# A nanobody against a helical surface of Complexin-2

The binder, a nanobody, covers a largely helical surface of a Selenomonas protein annotated as Complexin-2, possibly a single domain of it. The structures and binding effects described here come from computation rather than measurement.

Target sequence: MALCYQPDQYPELLKSYMQEAYAALEHEDQHHYEMAVSKITMELKYLVKSHFLTDGEAEEMKSYFWGQVV

Starting binder: QVKLQESGGGLVQPGGSLRLSCASSVPISSFNLLGWYRQAPGKQRELVAGIDSDSDTFYADSVKGRFTISRDDAKNTVFLQMNSLTTEDTAVYYCNAIYLGADYSAAYWGQGTQVTVSS

The covered surface runs from target E34 past M35 and M42 to K45, and takes in W66 and the C-terminal tail. Numbering is sequential along each chain, not by an antibody scheme. Every substitution is made in the binder, on the current lead, which is initially the starting sequence.

## Trial 1

Relative to the current lead, D56E with L100D is predicted to make a much poorer binder. In the lead, D56 in CDR2 forms a salt bridge with target K45, and L100 in CDR3 packs against target S38 and K39. The variant has no reliable pose, so a longer acid at 56 and lost hydrophobic packing at 100 are both possible causes.

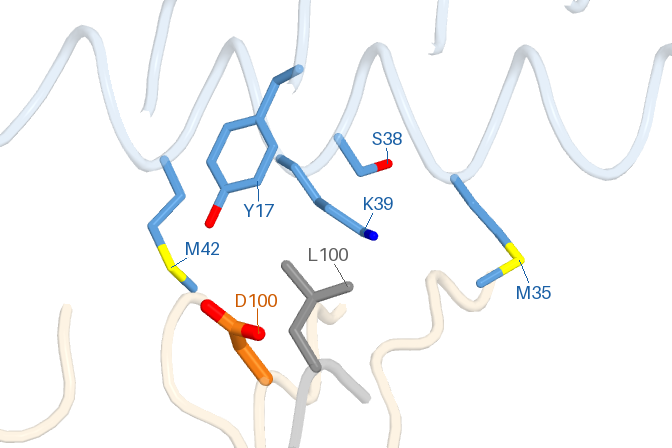
L100D near target S38 and K39, with the old side chain gray, the new one orange and target residues blue. These views use one predicted model apiece and draw its polar contacts as dashes; only those that persist from model to model count as bonds in the text.

## Trial 2

D54E seems to leave predicted affinity intact. D54 in CDR2 packs against target K45 and pairs with its charge. The longer glutamate keeps the salt bridge and adds one to target K49 but loses the packing, perhaps an even exchange. The lead is unchanged.

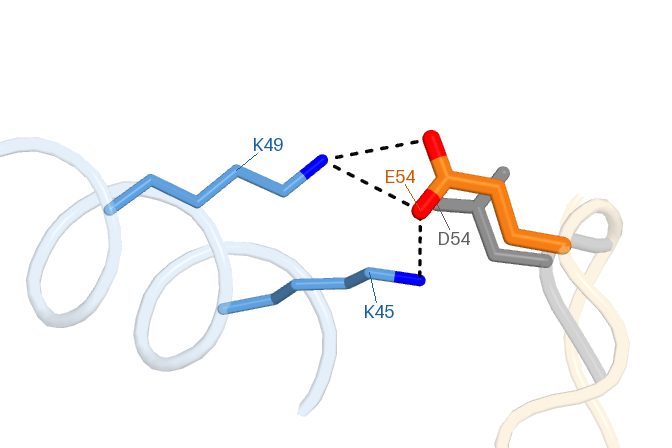
D54E with target K45 and K49.

## Trial 3

F58L with L100F is estimated to diminish binding. The substitutions remove an aromatic ring from CDR2, where F58 lies against target T41 and W66, and add one in CDR3, by target S38 and K39. No dependable pose emerges, and neither change can be blamed individually.

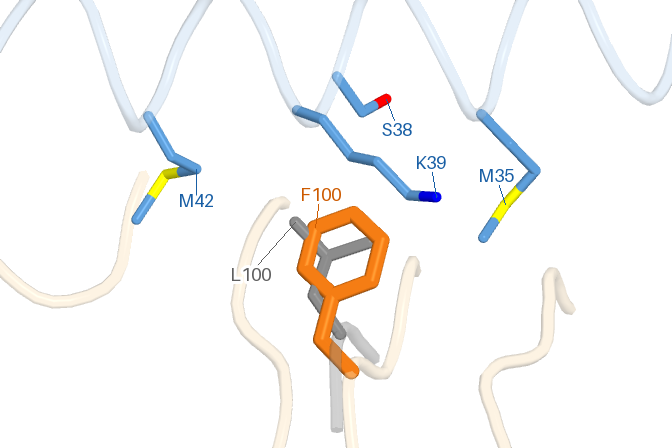
L100F among target M35, S38, K39 and M42.

## Trial 4

D56N is predicted to strongly disfavor binding. Asparagine is close to aspartate in size but neutral, so it cannot keep the salt bridge to target K45. Although the variant's pose is uncertain, this isolated change suggests that the charge at 56 matters.

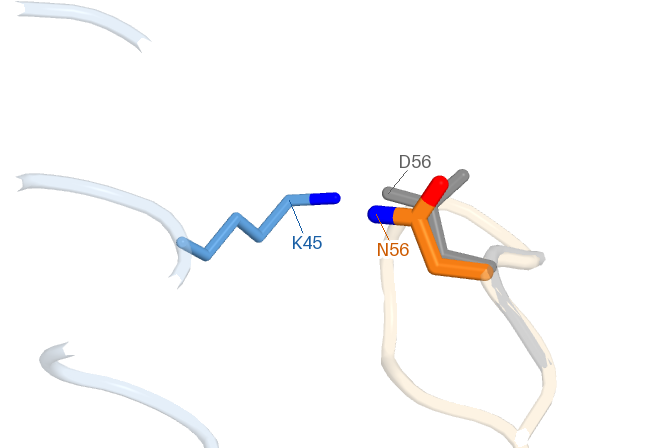
D56N beside target K45, with the variant laid onto the earlier design's pose.

## Trial 5

When L33F is modeled, the complex is greatly destabilized. L33 in CDR1 nestles against target S38, T41 and M42, midway along the helical face. A rigid, larger ring may not fit there, though no trustworthy pose is available to confirm this.

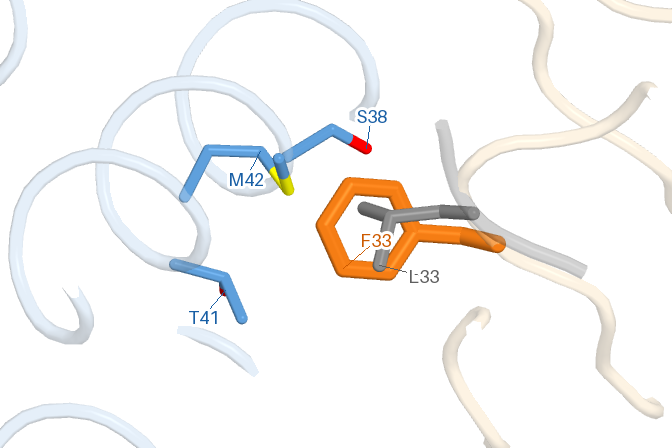
L33F with target S38, T41 and M42.

## Trial 6

If L33E and L100K are made, binding is likely to be far poorer. Both replace leucines that pack against the helix around target S38, and the variant cannot be placed with confidence. Burying an acid at 33 could be costly, as could bringing a lysine toward target K39.

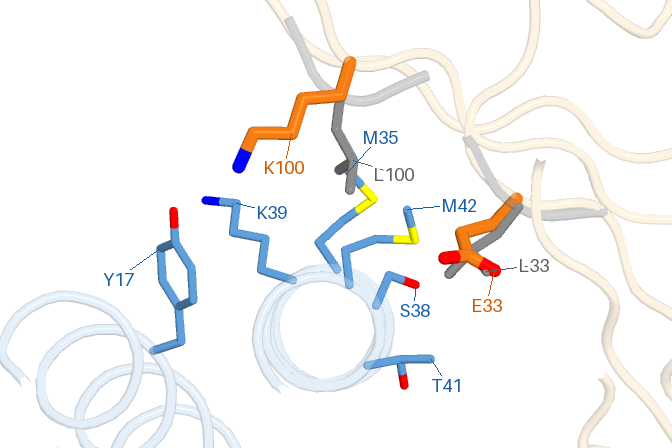
L33E and L100K near target S38, K39 and M42, laid onto the earlier design's pose.

## Trial 7

Against the current lead, D54G with S105R yields a much weaker predicted binder. Glycine removes a salt bridge to target K45. S105 in CDR3 only grazes target M35 and K39, and arginine there might repel that lysine. Both changes plausibly worsen the charge match, but the pose is unresolved.

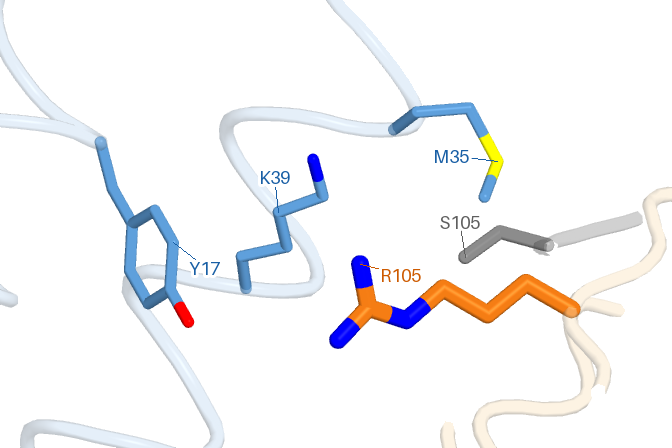
S105R near target Y17, M35 and K39.

## Trial 8

F58I appears to preserve computed affinity. Isoleucine retains the contact with target W66 but loses target T41. Nearby packing shifts: binder N32 and L100 replace L33 against target M42, and D52 replaces D54 against target K45. The ring at 58 thus seems dispensable, though the lead keeps it.

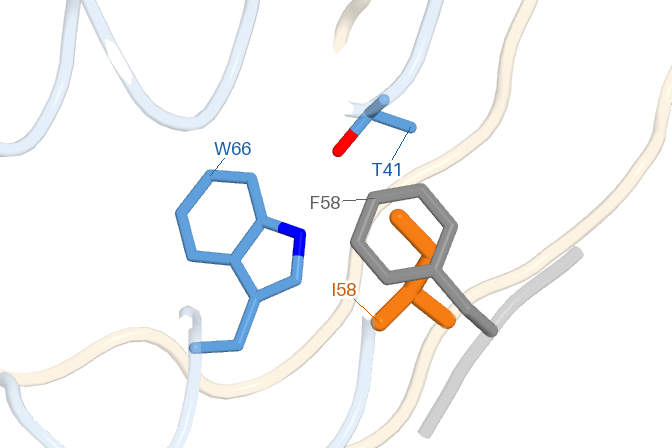
F58I with target T41 and W66.

## Trial 9

D52A with I98S is estimated to reduce binding sharply. D52 in CDR2 forms a salt bridge with target K45, while I98 in CDR3 rests on target M35. The smaller replacements probably give up both interactions, but no credible pose results and their costs cannot be separated.

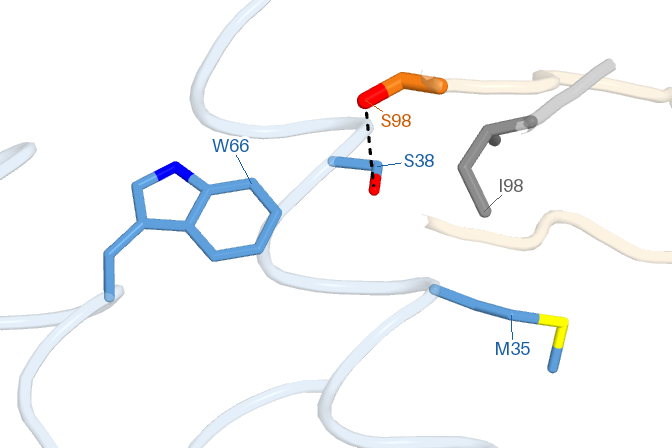
I98S near target M35, S38 and W66.

## Trial 10

L33G with I98R is expected to weigh heavily against binding. Glycine removes the side chain that meets target S38, T41 and M42, and arginine brings a bulky charged group toward target M35. With no settled pose, either change could be responsible.

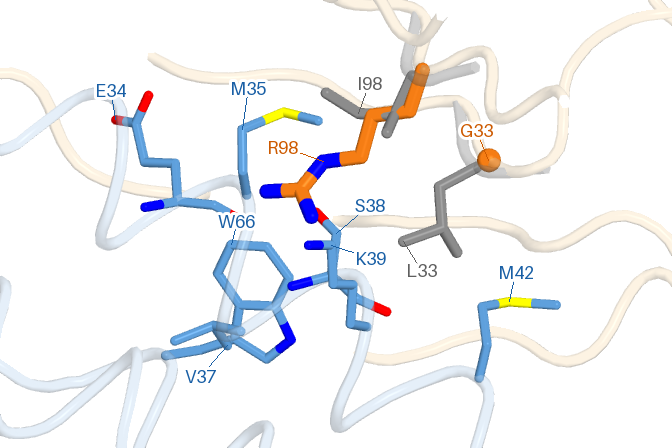
L33G and I98R near target M35, S38 and M42, laid onto the earlier design's pose.

## Trial 11

With I98Y and Y99K, the modeled complex is far less stable. Binder I98 packs on target M35, which its CDR3 neighbor Y99 only brushes. A ring at 98 might crowd the helix, or losing Y99 might reshape the loop; the pose is too uncertain to decide.

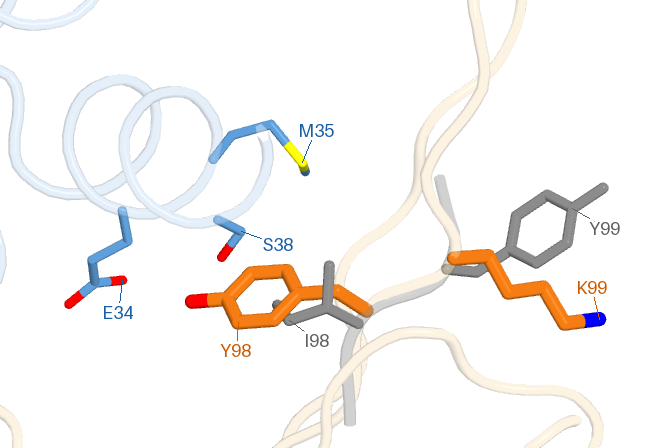
I98Y and Y99K with target E34, M35 and S38.

## Trial 12

If D54E and S105E are made, binding is likely to be better. E54 again bridges target K45 and K49. Where S105 hardly reached target K39, E105 packs against it and forms a salt bridge, and binder D52 gains contact with target M42. Since D54E alone is neutral, the gain probably comes from S105E, alone or in combination. Both substitutions enter the current lead.

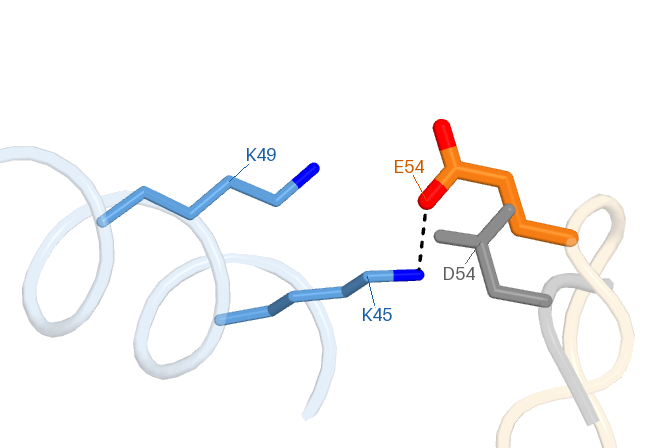
D54E beside target K45 and K49.

## Trial 13

Relative to the current lead, F58Q with I98K gives a roughly equivalent predicted binder. Q58 only skims target T41, K62 and W66, whereas K98 packs on target M35 and S38 as isoleucine did, presumably through its aliphatic stem. Binder L100 gains contact with those two residues, while L33 loses target M42. Neither substitution is kept.

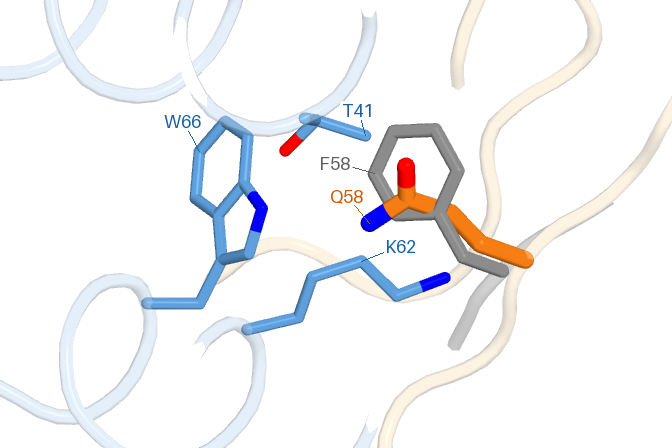
F58Q with target T41, K62 and W66.

## Trial 14

L100F seems to greatly enhance predicted affinity. In the current lead L100 packs only on target K39; phenylalanine also reaches target M42, whose flexible, sulfur-containing side chain suits an aromatic ring. Elsewhere, binder Y59 gains a backbone hydrogen bond to target K62, A60 replaces Y37 against target W66, and D61 approaches the like-charged target E59.

The loss in trial 3 may therefore reflect F58L or the absence of E54 and E105. L100F joins the lead.

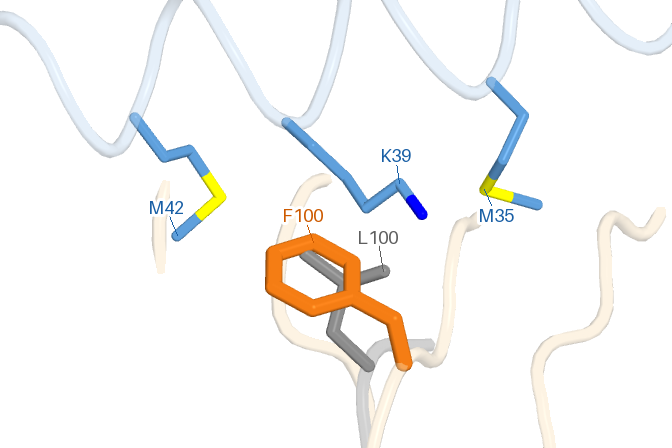
L100F with target M35, K39 and M42.

## Trial 15

D56A with Y59N is estimated to weaken binding severely. D56 now bridges both target K45 and K49, and Y59 in CDR2 makes its backbone hydrogen bond to target K62. No convincing pose is found. Loss of the acid would agree with trial 4, although Y59N may contribute.

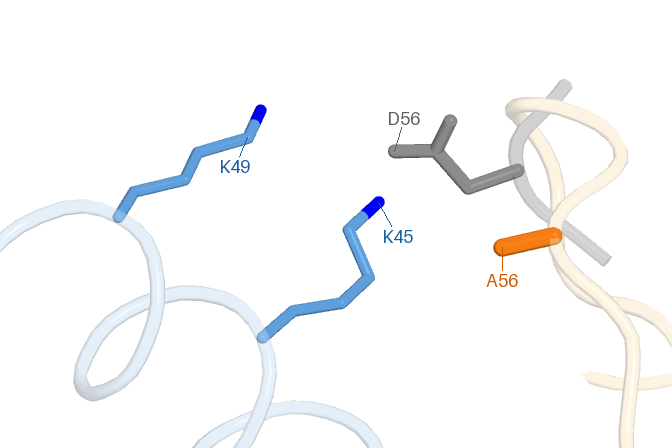
D56A with target K45 and K49.

## Trial 16

N32H with Y59F is predicted to disfavor binding. H32 in CDR1 packs on target M42 as asparagine did, but F59 loses the hydrogen bond to target K62. Because that bond uses the backbone, the effect is presumably indirect. Binder Q44 and A60 lose their packing on target V69 and W66, while Y37 regains W66 and F100 adds target M35 and S38. Neither substitution is isolated, and neither is kept.

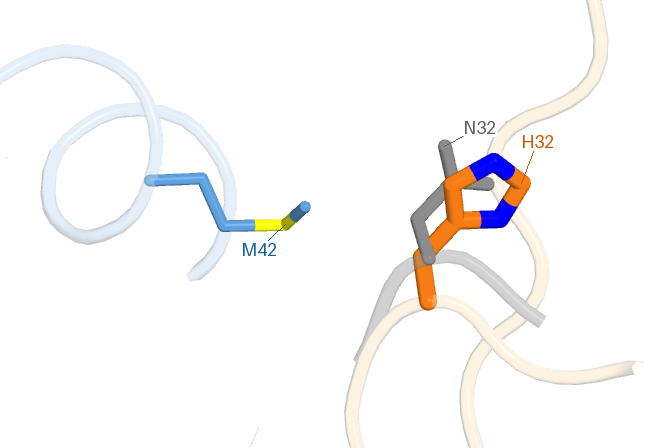
N32H beside target M42.

## Final design and target preferences

The best design is the lead from trial 14, carrying D54E, L100F and S105E. It is predicted to bind far better than the starting nanobody, with a confidently modeled interface.

Final binder: QVKLQESGGGLVQPGGSLRLSCASSVPISSFNLLGWYRQAPGKQRELVAGIDSESDTFYADSVKGRFTISRDDAKNTVFLQMNSLTTEDTAVYYCNAIYFGADYEAAYWGQGTQVTVSS

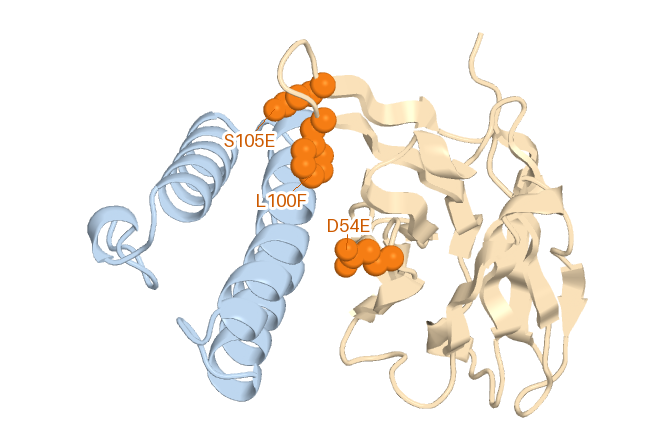
The final complex, with the target pale blue, the binder pale orange and side chains that differ from the start as orange spheres.

The predictions favor acids facing the target's lysines: binder D52, D56 and either acid at 54 toward K45 and K49, and E105 toward K39. Between these lysines they favor hydrophobic packing, with binder L33 on target S38 and M42, F100 on target K39 and M42, and I98 on target M35. Lysine at 98 is tolerated alongside Q58, and position 58 also accepts isoleucine.

The framework contacts are untested by substitution: binder Y37, R45 and W109 meet target E34, L47 and A60 meet target W66, and Q44 holds the tail.

The clearest changes to avoid are neutralizing D56 and enlarging L33 to phenylalanine. Paired substitutions also argue, less directly, against removing the acids at 52 and 54, placing a charge at 100 or arginine at 105, putting serine, arginine or tyrosine at 98, and replacing Y59.